Editing a nanobody against a NifU N-terminal domain protein

The target was the NIF system FeS cluster assembly NifU N-terminal domain-containing protein from Katanobacteria.

Target sequence: MTDTLYKDEFLFHYKNQHNNKSLKIKSHVGKDVNSSCGDEISIELEVKDGIIKDVGYSSSGCIISTGAISILSDFIIGKNLDFVDKLNEDEYIKLLGIDLTFARRKCALVGFTALKNSLNKNEKK

Starting nanobody, numbered sequentially: EVQLQASGGGLVQAGGSLRLSCAASRSSSSPRYDGWYRQAPGKQRELVASILIDGNLIYPDSVKGRFAISRDNAENTVYLQMNSLKPEDTAVYYCNTILPLLRDFWGQGTQVTVSS

Predicted complex (target, then binder):
Amino acid sequence: MTDTLYKDEFLFHYKNQHNNKSLKIKSHVGKDVNSSCGDEISIELEVKDGIIKDVGYSSSGCIISTGAISILSDFIIGKNLDFVDKLNEDEYIKLLGIDLTFARRKCALVGFTALKNSLNKNEKK
Amino acid sequence: EVQLQASGGGLVQAGGSLRLSCAASRSSSSPRYDGWYRQAPGKQRELVASILIDGNLIYPDSVKGRFAISRDNAENTVYLQMNSLKPEDTAVYYCNTILPLLRDFWGQGTQVTVSS
């Protein structure tokens, strides 16, 4: 119930897509696709001294996946990489704070999974 | 908008106790994350205690059994009880709250100094 209080702010994120851009310096890159509905998010990070300095992403998907990555991208700027790497899926969904069906949960996770893929031992190139 | 005010720091002798408080400027009934972090000179900020949104408490091994985090929702205040303090606990302590939509708020630090 309380998570539905933020519908307007969530739709604002969907419409404005904060940090939907390409980065010039891309120290980390990651991607995920929700094969059930075709949602796709690519994310790029500029990391310096273990701190996320900037974020860019591209998003092709539903309202949930697009709004969620806009919110997540704002949140992670300024964070230590280690903090973000240790943030688990359940805590992220709870802190996102929107009411999600099982199917909508997968949409909300596309950007988060792309982010985690950018951190997990992936070669940058 | 939420402002967090951390207080309760000071100078204390090794083996002593302090209680830190983090008062929020506005009440919120929303589920949330609350955390205490510390940063010593020349070191990165580290987690000291947290209350996860589901109510679970997390402590790193360095403070487990000595520190206790709690929250008083009626007073909009999060506490950190620090017992059996060691010189290694000397740091600036910061409180943090994350509200729905990942809205992130930090208090200004409060200095804790533990003398040997």

All structures and binding changes here were computed predictions, not experimental observations.

The first candidate made I98T and L101Y in CDR3. Binder I98 had rested on target F75 and L95, while L101 touched target Y6 and E9 and formed backbone hydrogen bonds with L95 and L96. The pair was flagged for a large predicted affinity loss, so the starting design remained the template. No reliable pose emerged to explain why.

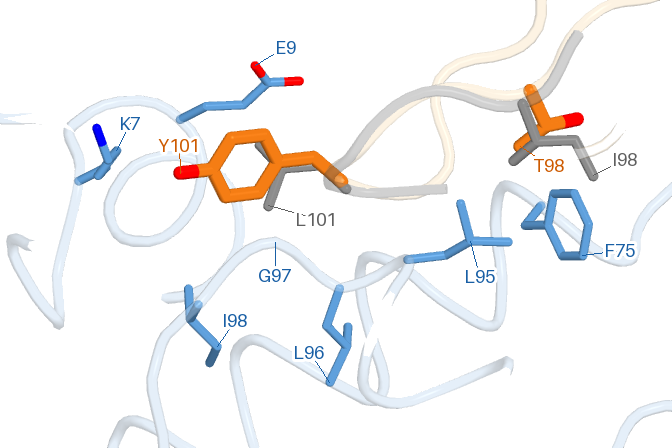
L101Y and I98T near target E9, F75 and L95, with old side chains gray, new ones orange and target residues blue. Throughout, dashed lines are the polar contacts of just the one model drawn; some don't hold up in repeat predictions, and the text doesn't count them.

Next came P100T and D104S, also in CDR3. The proline had touched target Y6, and the aspartate met target F75 and formed a salt bridge with K79. Predicted binding was far looser than the template's. The binder could not be placed with confidence; losing the charge or the proline's rigidity may have mattered.

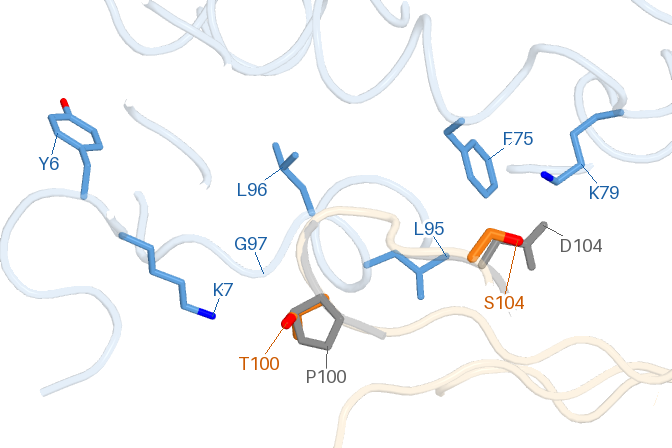
P100T and D104S beside target Y6, F75 and K79.

Y33F in CDR1 and I98P changed two residues lying against target L95, the isoleucine also reaching F75. The combination was predicted to be strongly unfavorable for binding. Its pose was uncertain, though proline, lacking an amide hydrogen, could have distorted the base of CDR3.

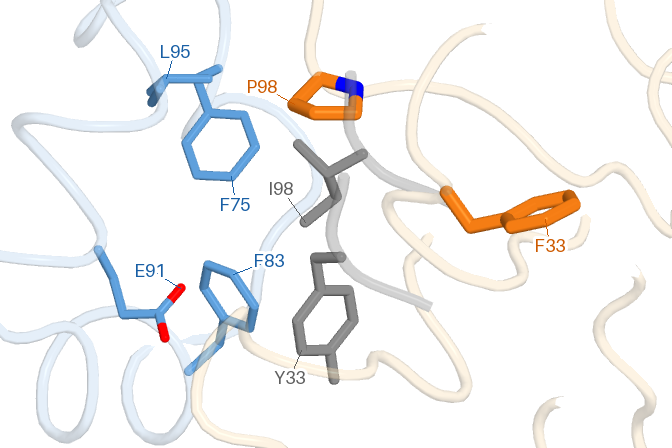
I98P and Y33F near target F75, F83 and L95.

D54E lengthened a CDR2 residue that grazed target K94, while L101F enlarged the leucine on target Y6 and E9. The prediction flagged an affinity loss. E54 made a salt bridge with target K94, and F101 kept its backbone bonds while exchanging target Y6 for I71. These reasonable-looking contacts did not explain the decline.

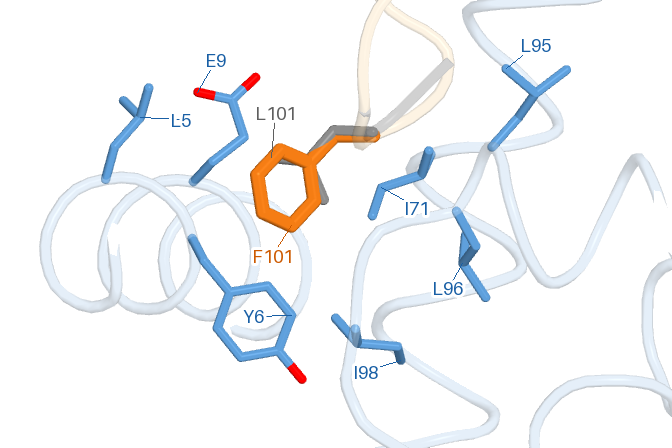
L101F among target Y6, E9 and I71.

R32V replaced a CDR1 arginine with no lasting contact, and L52F a CDR2 leucine touching target E91. This candidate was predicted to bind more tightly and became the template. V32 and F52 both lay against target K94 and L95, with F52 retaining E91. Binder D54, P100 and L101 picked up target K94, G97 and F10, respectively, although binder I53 left K94 and L95, and L101 lost its backbone bond to L95. Better nonpolar coverage of this helix probably helped, as might removing a positive charge near a lysine, but neither edit was tested alone.

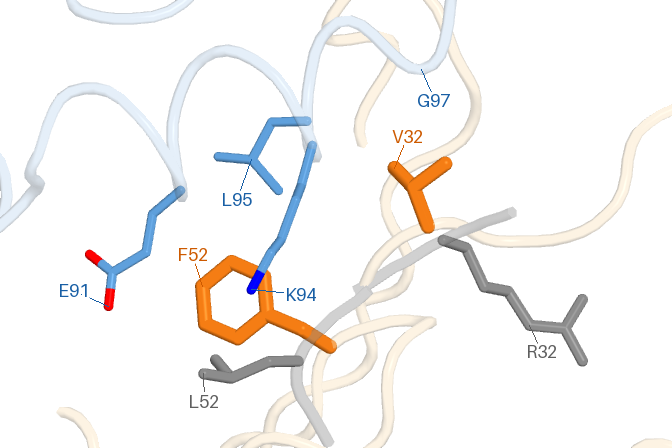
L52F and R32V beside target E91, K94 and L95.

On that template, D54S removed a salt bridge to target K94, and P100G removed a ring resting on target Y6 and G97. Together they were computed to be very unfavorable for binding. There was no dependable pose, but a lost charge pair and a floppier CDR3 were both plausible causes.

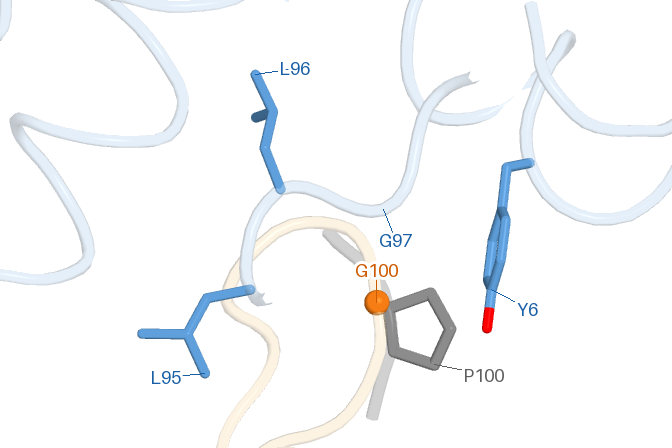
P100G near target Y6 and G97.

V32I enlarged the valine on target K94 and L95, while L101R replaced a leucine surrounded by target Y6, E9, F10, I71 and I98. A steep drop in affinity was predicted. No trustworthy complex emerged; arginine may have suited those largely nonpolar surroundings poorly, despite the nearby glutamate.

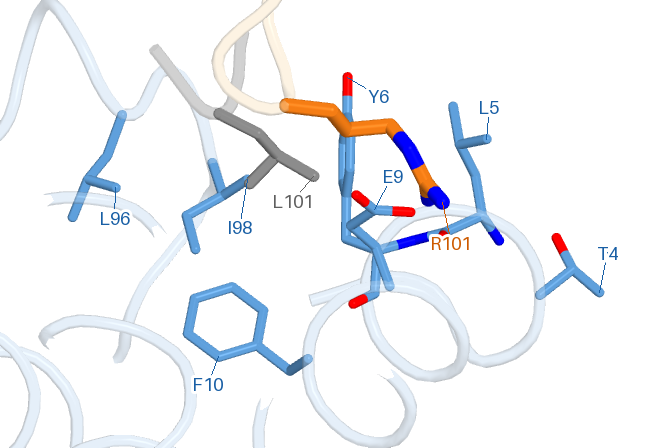
L101R laid onto the template's pose, near target Y6, E9 and F10.

I98L reshaped the side chain on target F75 and L95. Its partner, L102E, altered a CDR3 leucine that nestled among target I71, L72, F75, L95 and L96 and bonded to the L95 backbone. Modelled binding was much looser. The pose was unresolved, but the cost of burying a carboxylate in that hydrophobic pocket was a likely contributor.

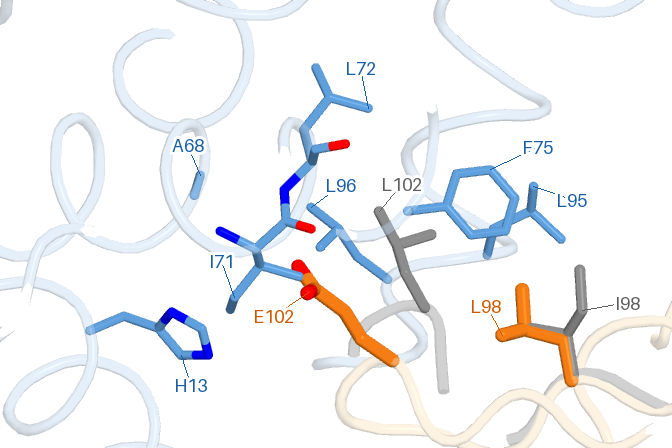
L102E and I98L laid onto the template's pose, near target I71, L72, F75 and L95.

I98A trimmed the same contact with target F75 and L95, and L101M put a more flexible chain in place of the leucine by target Y6, E9 and F10. The edits were unfavorable for predicted binding. In a shifted pose, A98 only brushed target L95, and M101 gained target K7 but lost Y6 and I71. Binder Y33 and F52 also left L95, and D54 approached the like-charged target E91. Poorer coverage of L95 may have been the main cost.

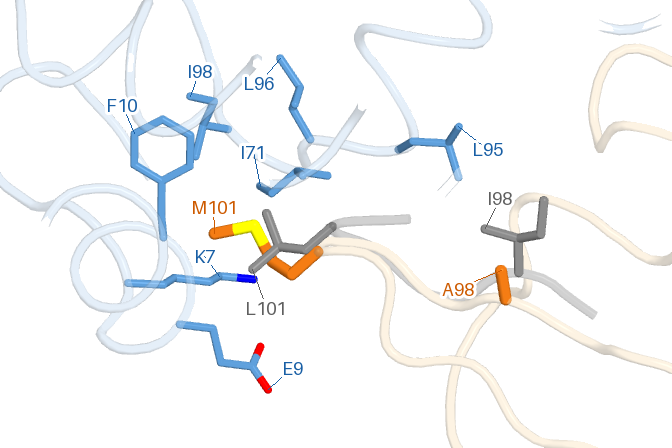
L101M and I98A near target K7, E9, F10 and L95.

L99A shortened a residue skimming target L95, while L102I moved the branch point of the leucine in the pocket. This was flagged as a large loss of predicted affinity. The binder shifted, A99 held no stable contact, and I102 kept target I71, F75 and L95 but lost L72, L96 and its backbone bond. Branching close to the backbone may have kept it from seating deeply.

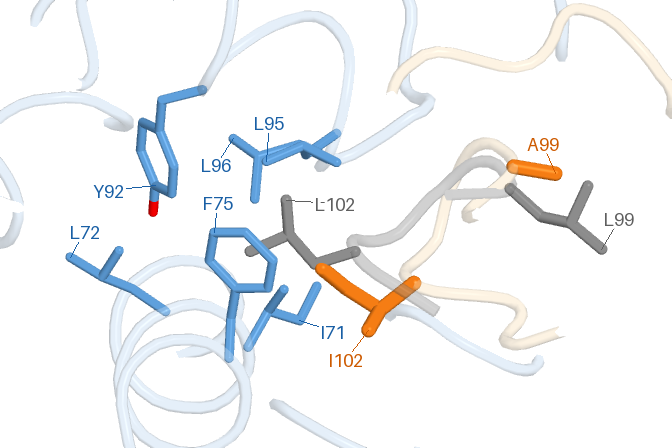
L102I and L99A by target I71, L72, F75 and L95.

L102F enlarged that pocket leucine, and D104E lengthened the aspartate contacting target F75 and K79. Binding was predicted to tighten, and both edits joined the template. F102 kept the leucine's contacts and backbone bond and added target Y92, while E104 kept the K79 salt bridge but left F75. Among other adjustments, binder Y33 moved from target L95 to F83, I53 regained target K94, and N56 hydrogen-bonded to target E91. A better-filled pocket seemed the likeliest reason, though the glutamate could have contributed.

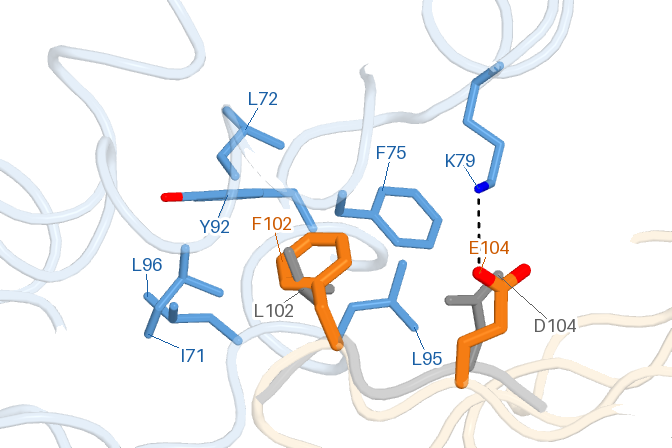
L102F and D104E with target L72, F75, K79 and Y92.

Y33V was then paired with P100G. The tyrosine had leaned on target F83, and the proline only skirted target K94 through G97. The pair was predicted to be highly unfavorable for binding. V33 still reached F83 and G100 remained peripheral, but binder F52 left target L95, and N56 and L101 lost their hydrogen bonds to target E91 and L96, respectively. The original residues may have helped position their neighbors.

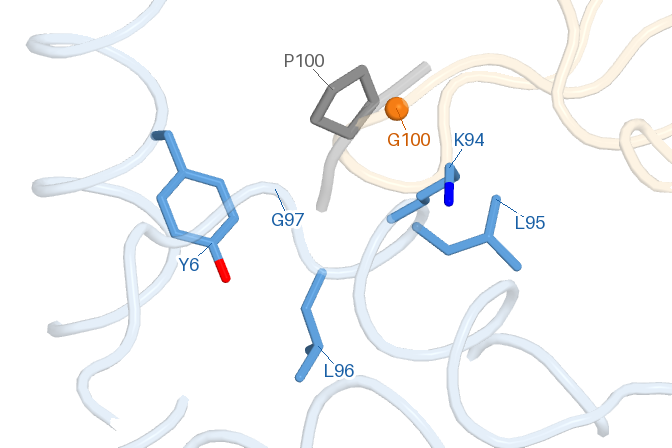
P100G alongside target K94, L95, L96 and G97.

Another candidate combined Y33V, again at the contact with target F83, with P31L at a CDR1 position that had no persistent partner. The calculation flagged a large affinity loss. L31 found no partner either, and V33 touched target F83 and L95. Binder F52 moved from L95 to F83, and L101 again lost its bond to target L96. The repetition suggested a supporting role for the tyrosine, although both candidates also removed a proline.

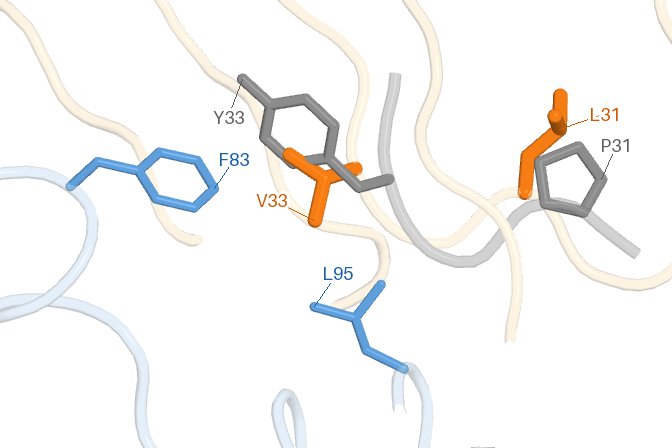
Y33V and P31L with target F83 and L95.

In CDR2, D54S replaced an aspartate by now without a regular contact, and I58V shortened a residue grazing target K86. Predicted binding was looser than the template's. S54 hydrogen-bonded to target E91 and V58 settled against K86, but N56 lost its bond to E91, and binder F52 and I98 both left target L95. The new contacts apparently did not repay those displaced.

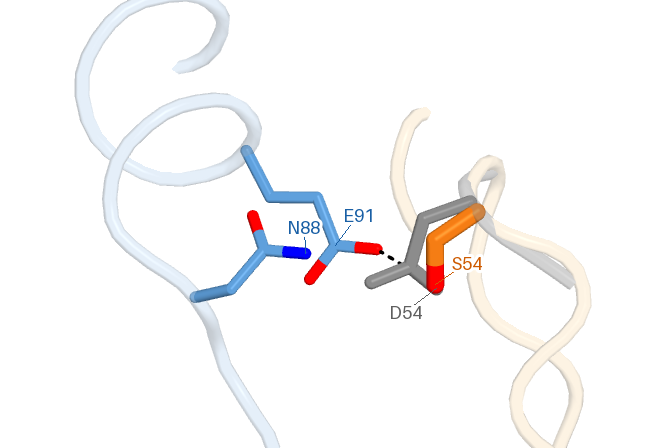
D54S near target N88 and E91, with the old binder laid onto the new pose.

N56S shortened the asparagine bonded to target E91, accompanied by I58V near target K86. These edits were computed to be unfavorable for binding. S56 merely brushed target K94, and V58 target E91. Serine was perhaps too short to keep the hydrogen bond, though I58V, shared with the previous candidate, could also have been responsible.

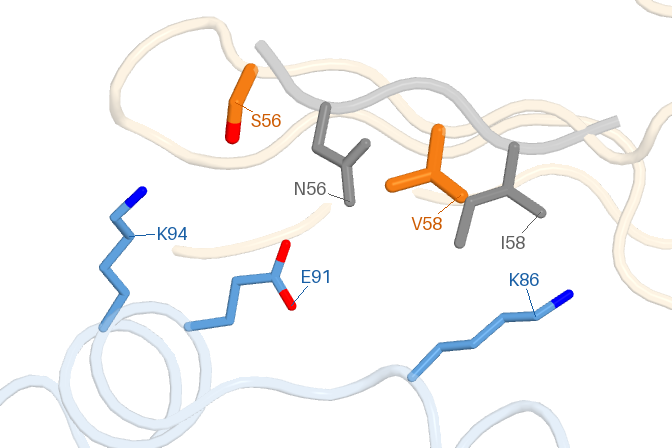
N56S and I58V near target K86, E91 and K94.

I98F enlarged the residue on target F75 and L95, while L101Q put a polar amide in place of the leucine on target E9 and F10. A large fall in affinity was predicted. The pose moved, with F98 keeping its partners and Q101 turning to target K7 and G97, bonding to the G97 backbone but no longer to L96. Binder F102 lost target L72 and Y92, suggesting that the shift had partly unseated it.

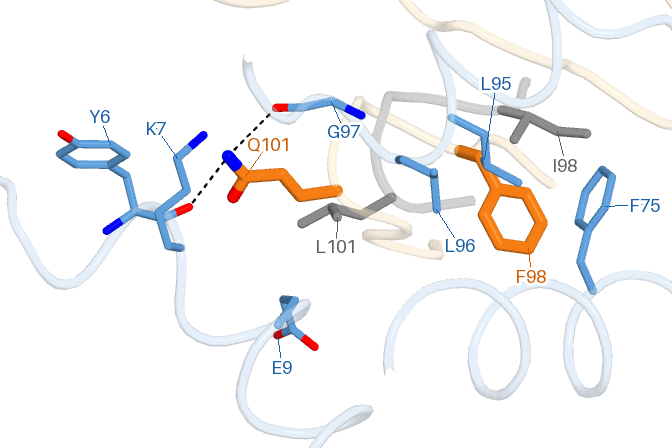
L101Q and I98F near target K7, F75, L95 and G97.

The best design carried R32V, L52F, L102F and D104E. It had a confidently modelled interface and was predicted to bind far better than the starting nanobody.

Final sequence: EVQLQASGGGLVQAGGSLRLSCAASRSSSSPVYDGWYRQAPGKQRELVASIFIDGNLIYPDSVKGRFAISRDNAENTVYLQMNSLKPEDTAVYYCNTILPLFREFWGQGTQVTVSS

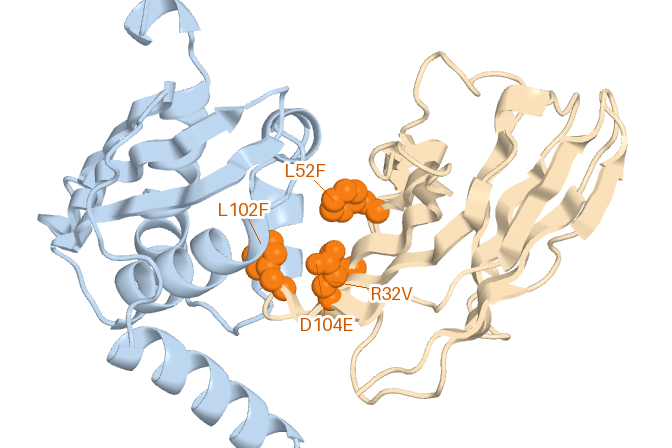
The final complex, with the target pale blue, the binder pale orange and side chains that differ from the start as orange spheres.

Overall, the predictions favored a hydrophobic interface centered on target F75 and L95. They preferred phenylalanine at binder 102, reaching target L72 and Y92, supported by isoleucine at binder 98, leucine at 101, and CDR3 backbone bonds to target L95 and L96. Around this core they favored nonpolar V32 and aromatic F52 on the target helix bearing L95, asparagine at 56 for target E91, and an acid at 104 for target K79. With the caveat that edits always came in pairs, they argued against charged or polar side chains at binder 98, 101 and 102, even conservative swaps at 98 and 101, isoleucine at 102, and replacing Y33 or P100. New polar contacts at the rim did not improve predicted binding when packing on target L95 was lost.